# Shaping an antibody interface on a KTSC domain protein

The surface this antibody covers is a patchwork of strands and loops on a KTSC domain-containing protein from Polyangium. Near the target's C-terminus, a loop presents glycine, glutamine, tyrosine and proline before running into a strand. Beside it lies a polar region with several acidic side chains.

Target sequence: MQNRRSSIGDQGLPTDWVRPCETEAAEDFPPRVSVTSTSLRSVGYNPEAHELDLEFKDGRLYRYSGVPPEVHDELLHAPSLGRYFLANVRGQYPCERLC

Starting antibody Fv: VH: DVQLQESGPGLVKPSQSLSLTCSVTGYSITRDAAWNWIRQFPGNKLEWMGYIASGGGTQYNPSLKNRVSITRDTSKNQFFLKLNSVTAEDTARYYCTRMKRMRMYWGQGTLVTVSA VL: DIVMTQSQKFMSTSVGDRVSITCKASQNIRRRLAWYQQKPGQSPKLLIYSASRRETGVPDRFTGSGSGTDFTLTINNMKSEDLADYFCQQLYGLTYTFGAGTKLELK

In silico complex, binder last:
């Protein structure tokens, strides 16, 4: 049966549990900047990979793939980052929950 | 259990359009996934053609020079490939895939032959 | 486009051998690499994602390694059911490109 607890790292663990972000090495993550938002905590972007990393206030971290740099720029300068995300990012690009 | 089934004509004449359907069961195409078309040529070379994401956003392989479009019908839980102006070089086995957490899960594929 | 090169098109091996299949990316793709197995008449099956993570149900004799540009799929204790084509795929850029494949043959 799959282990549903999230306190264990991903080495040898069931594939459906969520790895805590604080146990990840930073090597695969672009730097994230803190943002002022009711829903987002930080935003990172890798312009070579077109990967947008969004950390939410509840601790979830998502990676969106194939995101153009203009979308990243518009998100950071939007009047509401959360509303911009819902309108222009969510469901428009493939995503993966990283933790 | 999620299943993907490709369907469409197995034979298409040159200069016409190729149209394929992917029928998805066991998972809504509007949920947290992206839906791809990938083809495999004689000789086994694989080419990613594009995707449609859960909210309808699309991305295409630019090597297809705007010949490709991917659309969906969410009420039927289907997504579609259209490839315009086909030639014999478009002869391939066409697969649809579900992409979740950047992991791809493949349908059975359908052979399409482009011949006069 | 990011070019994925599998320099060995064919590899001959024997049951019980350790086999290493390589894949080289034309630029740094970090760990955004998948390995697939394809048997005759079948669709590709995901073996490894994120360069080294095994998909559910994949035997632990399959091991992925590498990051950046150089990647390896290793099969320890090769079995006859491992006869297949093996493809790498990058998922780093705006397009998702594949290696040309390596066909594993028994001696």
């Amino acid at each position: 049966m799959q282990n549903r607890r999230s306190s264990i790292g991903d080495q040898g663990l069931p594939t459906d549990w969520v790895r805590p972000c604080e146990t990840e090495a930073a090597e695969d993550f672009p730097p994230r900047v803190s943002v002022t938002s009711t829903s987002l905590r930080s935003v990172g972007y890798n312009p070579e990979a077109h990967e947008l990393d969004l950390e939410f206030k509840d601790g979830r971290l998502y990676r969106y793939s194939g995101v153009p740099p203009e979308v990243h720029d518009e998100l950071l300068h939007a009047p509401s980052l959360g509303r911009y995300f819902l309108a222009n990012v969510r469901g428009q690009y493939p995503c993966e929950r990283l933790c | 259990d999620v299943q993907l089934q490709e369907s469409g004509p197995g034979l298409v004449k040159p200069s016409q359009s190729l149209s394929l359907t992917c029928s998805v069961t066991g998972y809504s195409i509007t949920r947290d996934a992206a839906w791809n078309w990938i083809r495999q040529f004689p000789g086994n070379k694989l080419e990613w053609m594009g995707y449609i994401a859960s909210g309808g956003g699309t991305q295409y392989n630019p090597s297809l020079k705007n010949r490709v479009s991917i659309t969906r019908d969410t009420s039927k839980n289907q997504f579609f490939l259209k490839l315009n102006s086909v030639t014999a070089e478009d002869t391939a086995r066409y697969y649809c895939t579900r992409m979740k957490r950047m992991r791809m899960y493949w349908g059975q594929g359908t052979l399409v032959t482009v011949s006069a | 486009d990011i070019v994925m090169t599998q320099s060995q098109k064919f590899m001959s091996t024997s049951v019980g051998d350790r086999v290493s299949i390589t894949c080289k990316a034309s630029q740094n793709i970090r760990r955004r690499l998948a390995w697939y197995q394809q048997k005759p008449g079948q669709s590709p099956k995901l073996l490894i994602y994120s360069a080294s993570r095994r998909e559910t149900g994949v035997p632990d004799r399959f091991t992925g390694s590498g990051s950046g540009t150089d990647f390896t799929l290793t099969i320890n204790n090769m079995k006859s059911e491992d006869l297949a084509d093996y493809f790498c795929q990058q998922l780093y850029g705006l397009t998702y490109t594949f290696g040309a494949g390596t066909k594993l043959e028994l001696k």

All structures and binding outcomes here are computed, and none has been measured in an experiment. Numbering is sequential along each chain and follows no antibody scheme. Heavy and light chain residues carry the prefixes H: and L:, while target residues have no prefix.

In the starting model, H:A34, H:Y51 and H:M99 gather around P94. CDR-H2 follows the preceding loop: H:A53 rests against Q92 and Y93, and the backbone at H:G55 and H:G57 supplies hydrogen bonds. CDR-H3 reaches S65 and E96. From the light chain, L:R32 forms salt bridges with D28 and E51, while L:Y92 and L:L94 cover E48, A49, H50 and G66. Each variant is built from the running best, initially this design, and compared with it.

## H:Y51E

Replacing H:Y51 in CDR-H2 with glutamate is predicted to destabilize the complex severely. The tyrosine lies against P94, a common pairing in which an aromatic ring meets the nonpolar ring of proline. Glutamate offers less surface and a charge that is costly to bury, which may explain the loss. The variant cannot be placed reliably on the target, so its contacts are unknown.

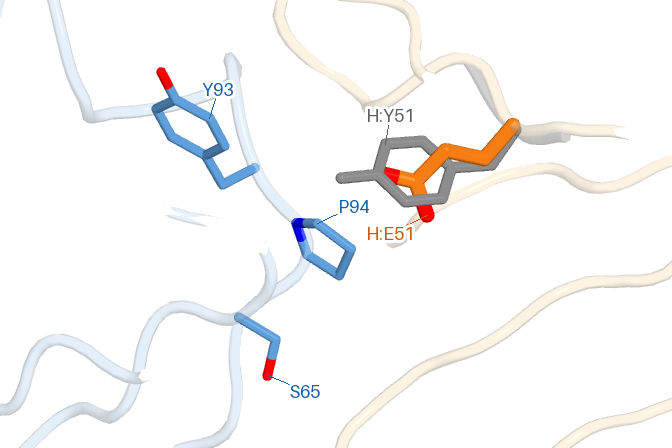
H:Y51E laid onto the earlier design's pose near S65, Y93 and P94, with the old side chain gray, the new one orange and target residues blue. Dashes in these pictures mark polar contacts in a single prediction; some don't hold up in repeat predictions, and the text doesn't count them.

## H:M102T

With threonine in place of H:M102 in CDR-H3, the antibody is predicted to bind far worse. Methionine extends a long, flexible side chain to S65. Threonine is short and branched near the backbone, so it plausibly cannot span that gap, although there is no dependable structure to confirm this.

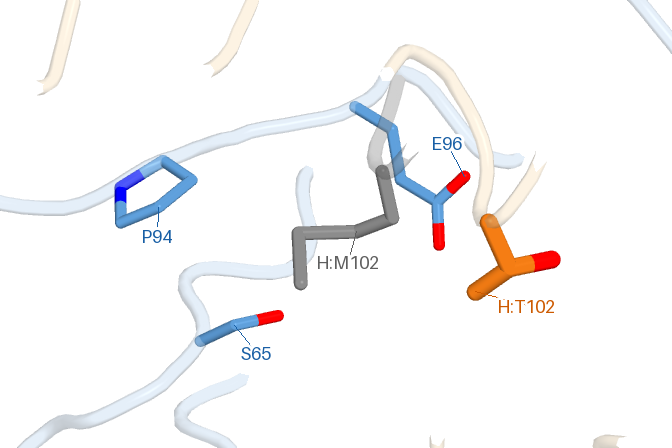
H:M102T with target residues S65, P94 and E96.

## H:Y51D

Aspartate at H:51 underperforms the running best by a wide margin in silico. Like glutamate, it trades the ring against P94 for a carboxylate, with even less reach. The binding arrangement is again uncertain, and the same loss of nonpolar contact is a likely cause.

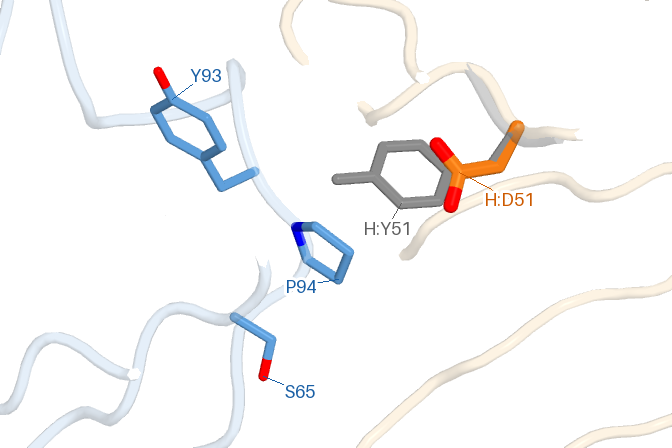
H:Y51D superimposed on the earlier design's pose, beside S65, Y93 and P94.

## H:R101K

The CDR-H3 mutation H:R101K leaves predicted binding about the same. Arginine sits against E96, and lysine does too. Both are long and positively charged, so the guanidinium group of arginine seems to add nothing special here. The starting design remains the running best.

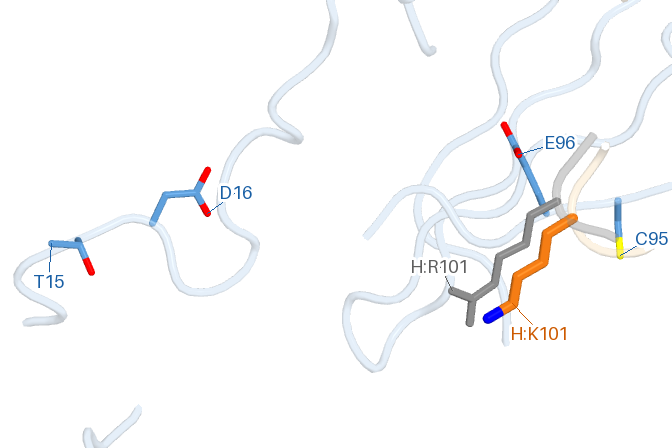
H:R101K with target residues T15, D16, C95 and E96.

## H:G57Y

Introducing tyrosine at H:G57 in CDR-H2 is predicted to destabilize the complex greatly. Glycine hydrogen-bonds to Q92 through its backbone, whereas the variant has no trustworthy bound structure. A rigid aromatic group may fit poorly where the two loops meet.

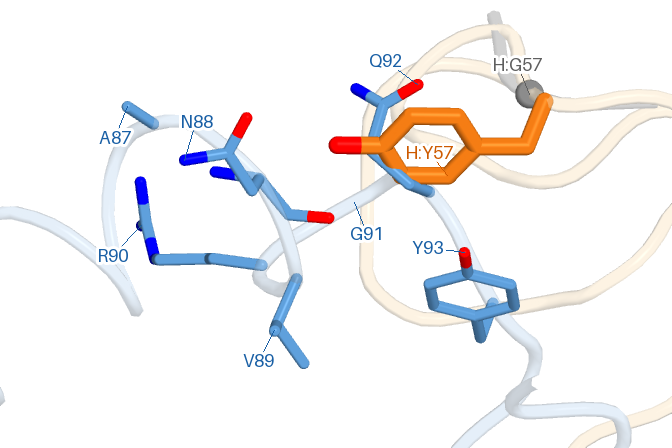
H:G57Y laid onto the earlier design's pose, alongside the target segment from A87 to Y93.

## H:S54G

H:S54G, also in CDR-H2, underperforms badly in silico. Serine only grazes G91, and the glycine variant yields no reliable placement, so contacts do not explain a loss this large. One possibility is that glycine loosens a loop whose backbone must line up with the target.

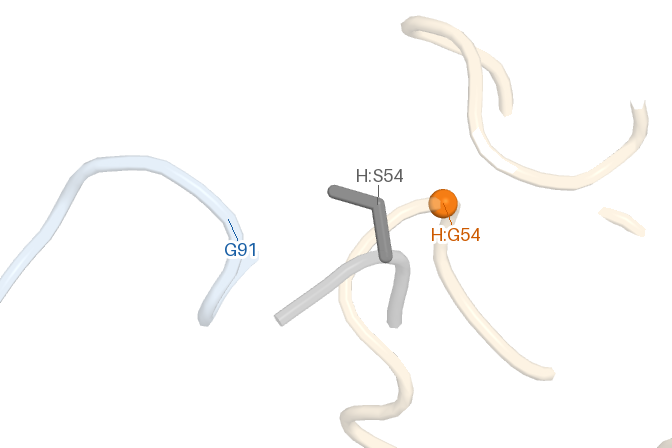
H:S54G beside target residue G91.

## H:S54L

A leucine at H:54 is predicted to make the antibody bind much worse. The faint contact of serine with G91 gives way to a complex too uncertain to interpret. Adding hydrophobic bulk is evidently not sufficient here, and the serine stays.

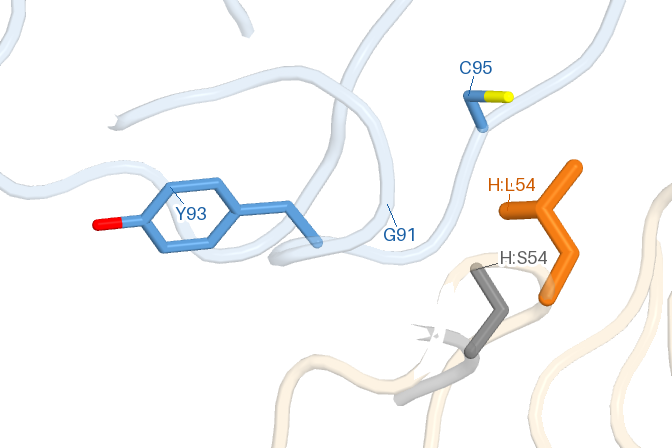
H:S54L with target residues G91, Y93 and C95.

## L:Y96F

Changing L:Y96 in CDR-L3 to phenylalanine is predicted to destabilize the complex sharply. The tyrosine makes only glancing contact with S65 and P94, and the variant's position is unresolved. Since the mutation removes just a hydroxyl, that group may support the antibody's own binding site, but the target contacts offer no explanation.

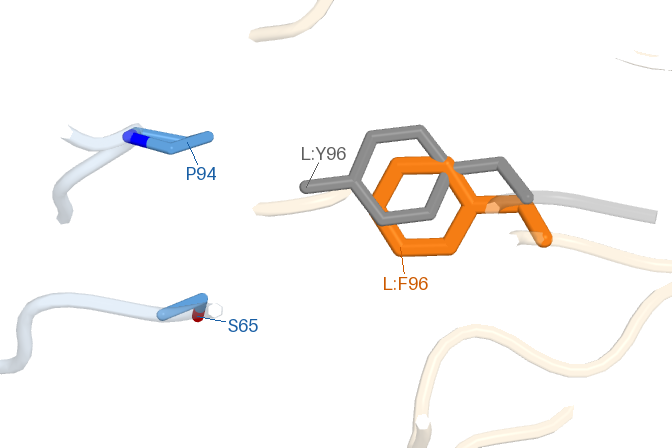
L:Y96F with target residues S65 and P94.

## H:Y51F

The H:Y51F variant is predicted to bind far worse than the running best. Phenylalanine retains the ring that meets P94, yet no convincing complex emerges. Ring packing alone therefore cannot account for the preference at H:51. The tyrosine hydroxyl probably matters too, although it has no identified partner on the target.

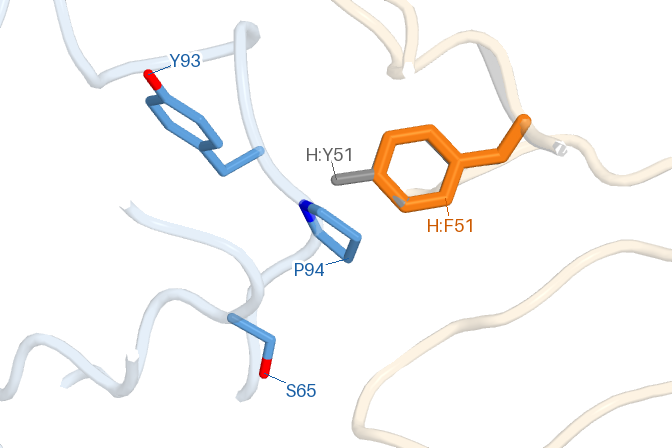
H:Y51F overlaid on the earlier design's pose, near S65, Y93 and P94.

## H:S54W

Tryptophan at H:54 outperforms the running best in silico. Where serine merely brushes G91, the indole lies against both R90 and G91. Glycine leaves the target backbone accessible, and a broad, flat ring may cover it in a way that neither glycine nor branched leucine at H:54 can. H:S54W is carried forward.

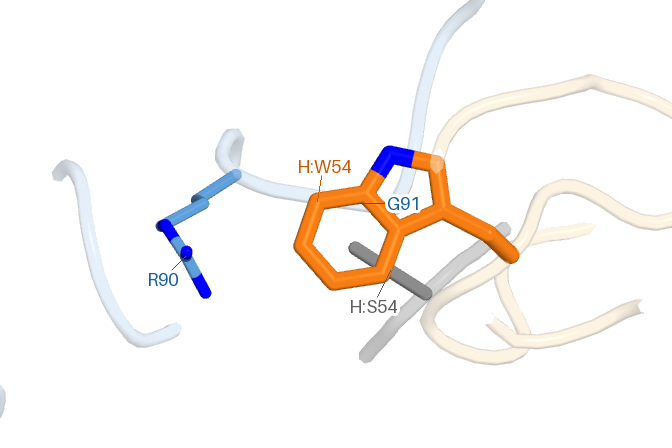
H:S54W with target residues R90 and G91.

## H:G57L

On the new running best, H:G57L is predicted to destabilize the complex heavily. Leucine keeps the backbone hydrogen bond to Q92 and adds packing against Q92 and Y93. Elsewhere, H:A34 eases away from P94, H:A53 loses Y93, and the salt bridge from L:R32 to D28 breaks. L:R30 gains a salt bridge with E51 but also approaches the positive R63. The local gain may not repay these wider shifts, and the mutation is dropped.

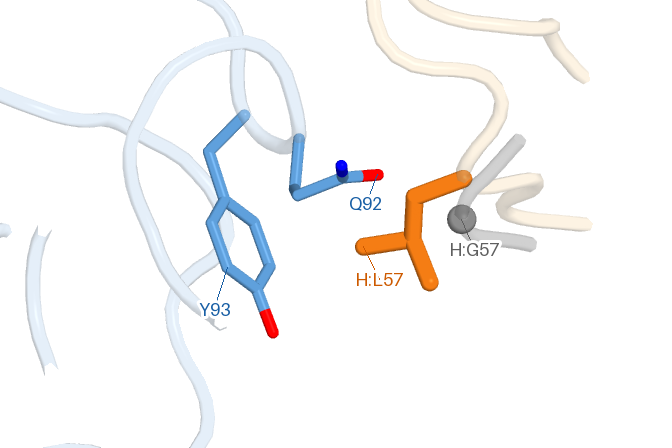
H:G57L with target residues Q92 and Y93.

## H:Y51K

Lysine at H:51 greatly underperforms in silico. The tyrosine ring on P94 is removed, and what replaces that contact cannot be determined. A positive charge fares poorly just as the negative ones do, which points to the loss of tyrosine itself as the problem.

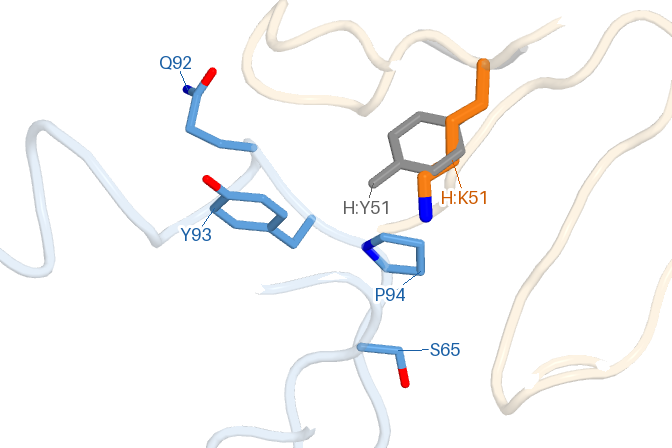
H:Y51K laid onto the earlier design's pose, with S65, Q92, Y93 and P94.

## H:G57Q

With glutamine at H:57, the antibody is predicted to bind much worse. The modelled complex is too doubtful to show whether the backbone bond to Q92 survives. A flexible, neutral polar side chain thus joins tyrosine and leucine as a poor substitute for this glycine.

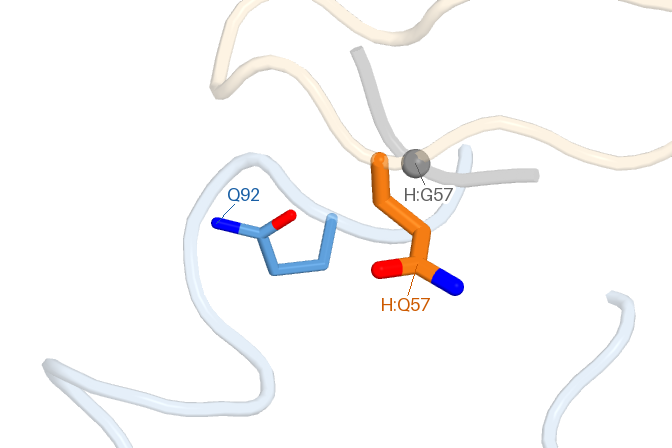
H:G57Q beside target residue Q92.

## H:Y51F in the presence of H:W54

Made on the design carrying H:W54, H:Y51F is again predicted to destabilize the complex severely. The parent holds tyrosine against P94, while the variant has no well-defined binding mode. The added tryptophan packing apparently cannot compensate for the missing hydroxyl.

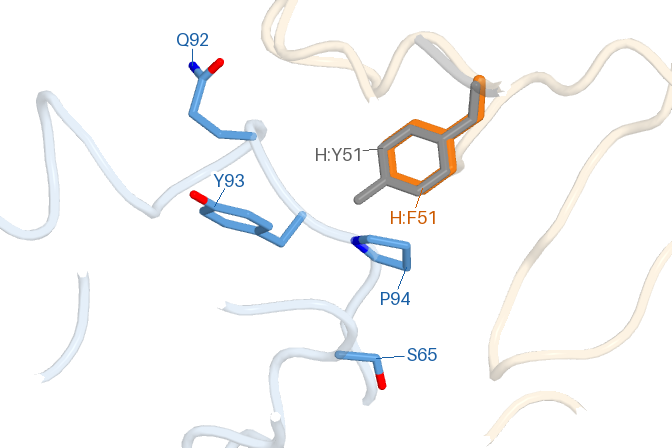
H:Y51F with target residues S65, Q92, Y93 and P94.

## H:G57R

Arginine at H:57 is predicted to stabilize the complex. It preserves the backbone hydrogen bond to Q92 and lays its side chain against Q92 and Y93. The wider shifts seen with leucine recur: packing of H:A34 on P94 and H:A53 on Y93 is lost, L:R32 releases D28, and L:R30 pairs with E51 near R63. This time L:R32 also hydrogen-bonds to S65.

Such similar contacts do not readily explain opposite outcomes, and the shared shifts cannot alone account for the leucine result. Arginine's long stem and charged tip may let it pack while staying solvated, a combination that tyrosine, leucine and glutamine lack. The running best becomes H:S54W + H:G57R.

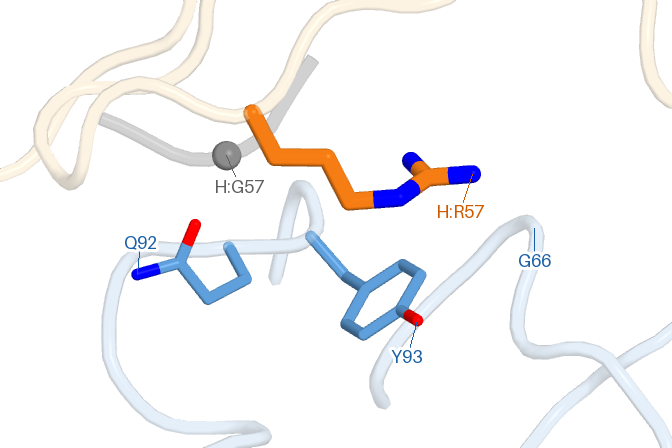
H:G57R with target residues G66, Q92 and Y93.

## H:A34Y

The CDR-H1 mutation H:A34Y underperforms dramatically in silico. Alanine now sits at the edge of contact with P94, but a light contact need not mean there is room to fill. Tyrosine probably crowds the residues around the proline, though the variant gives no reliable structure in which to check.

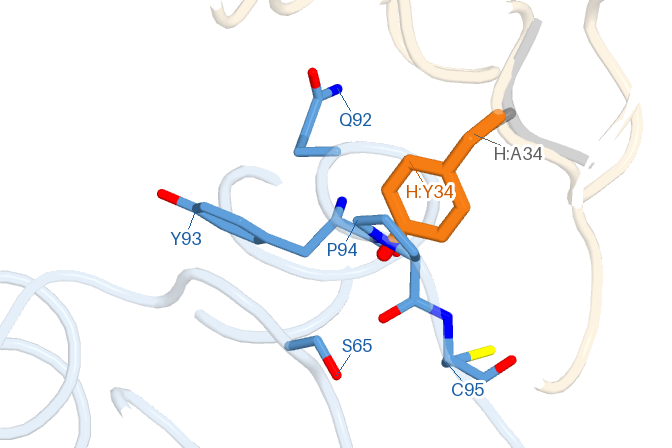
H:A34Y placed on the earlier design's pose, near S65 and the stretch from Q92 to C95.

## H:R101E

Reversing the charge with H:R101E gives a variant predicted to bind better. In the running best, arginine only skims C95 and E96. Glutamate settles against E96 and hydrogen-bonds to the backbone of R97. H:A34 regains its packing on P94 and H:M102 joins it, although L:R53 comes near the similarly charged R19.

Charge alone would argue against glutamate beside E96. However, a carboxylate can accept a hydrogen bond from a backbone amide, which arginine and lysine side chains cannot, and this may help seat CDR-H3. H:R101E joins the running best.

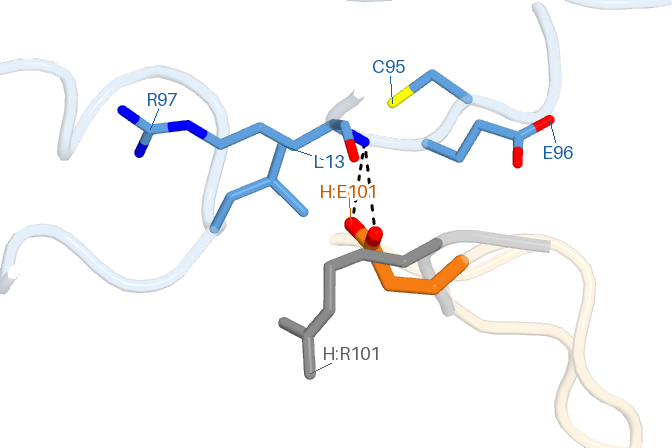
H:R101E with target residues L13, C95, E96 and R97.

## L:G93K

Lysine in place of L:G93 in CDR-L3 performs about level with the running best in silico. Glycine lightly touches A49 and G66, and lysine is just as marginal against E48 and A49. L:Q27 gains a hydrogen bond to E48, and L:Y92 bonds to N46 and leans on E48. Meanwhile L:R32 loses its bond to S65, and L:L94 lifts off H50 and G66. These changes appear to cancel, and the mutation is not kept.

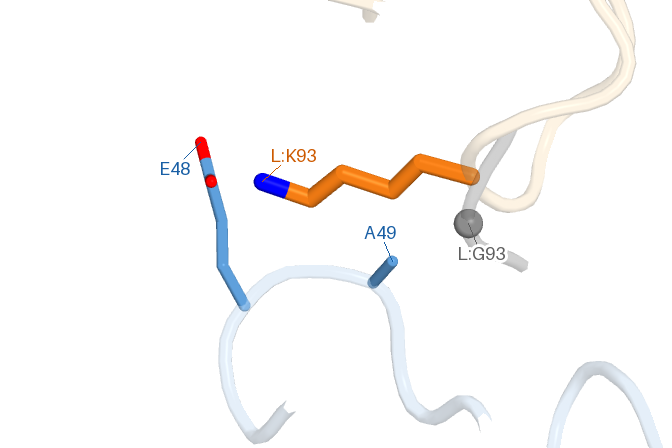
L:G93K with target residues E48 and A49.

## H:S54W + H:G57R + H:R101E

The overall best design carries these three heavy chain mutations. It is predicted to bind far better than the starting antibody, and its interface is modelled with confidence.

Final sequence: VH: DVQLQESGPGLVKPSQSLSLTCSVTGYSITRDAAWNWIRQFPGNKLEWMGYIAWGGRTQYNPSLKNRVSITRDTSKNQFFLKLNSVTAEDTARYYCTRMKEMRMYWGQGTLVTVSA VL: DIVMTQSQKFMSTSVGDRVSITCKASQNIRRRLAWYQQKPGQSPKLLIYSASRRETGVPDRFTGSGSGTDFTLTINNMKSEDLADYFCQQLYGLTYTFGAGTKLELK

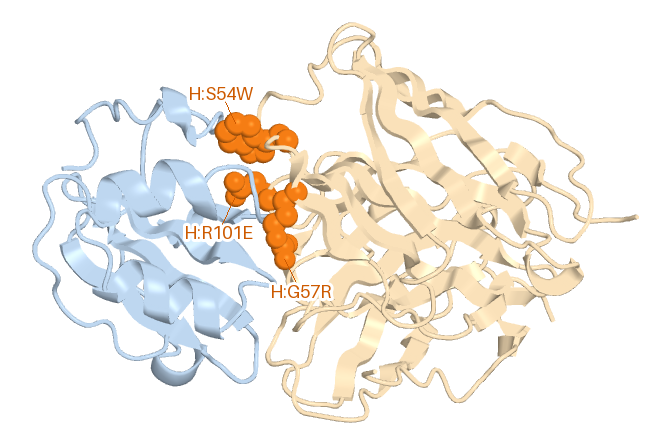
The whole final complex, with the target pale blue, the antibody pale orange and the side chains of H:S54W + H:G57R + H:R101E as orange spheres.

## What this target wants from a binder

The predictions favor a heavy chain that follows the target from R90 to R97 and surrounds P94. Around that proline, they favor tyrosine with its hydroxyl at H:51, a small residue at H:34 and the long methionine at H:102. H:M99 also contributes packing, though it is not varied. Along the flanks, they favor a broad aromatic at H:54 against R90 and G91, arginine at H:57 against Q92 and Y93, and glutamate at H:101 to meet the backbone of R97. The backbone bond between H:G55 and G91 is present in both the starting and final models.

The modelled light chain covers the neighboring polar surface. L:R30 forms salt bridges with D28 and E51, L:R32 does so with E51 and E96, and L:Y92 and L:L94 supply packing. No mutation tests these four positions directly.

The predictions argue against charged residues or phenylalanine at H:51, phenylalanine at L:96, threonine at H:102 and tyrosine at H:34. They also disfavor glycine or leucine at H:54, and tyrosine, leucine or glutamine at H:57. At those two positions, predicted gains depend on the particular side chain, and extra size or extra contact alone is a poor guide.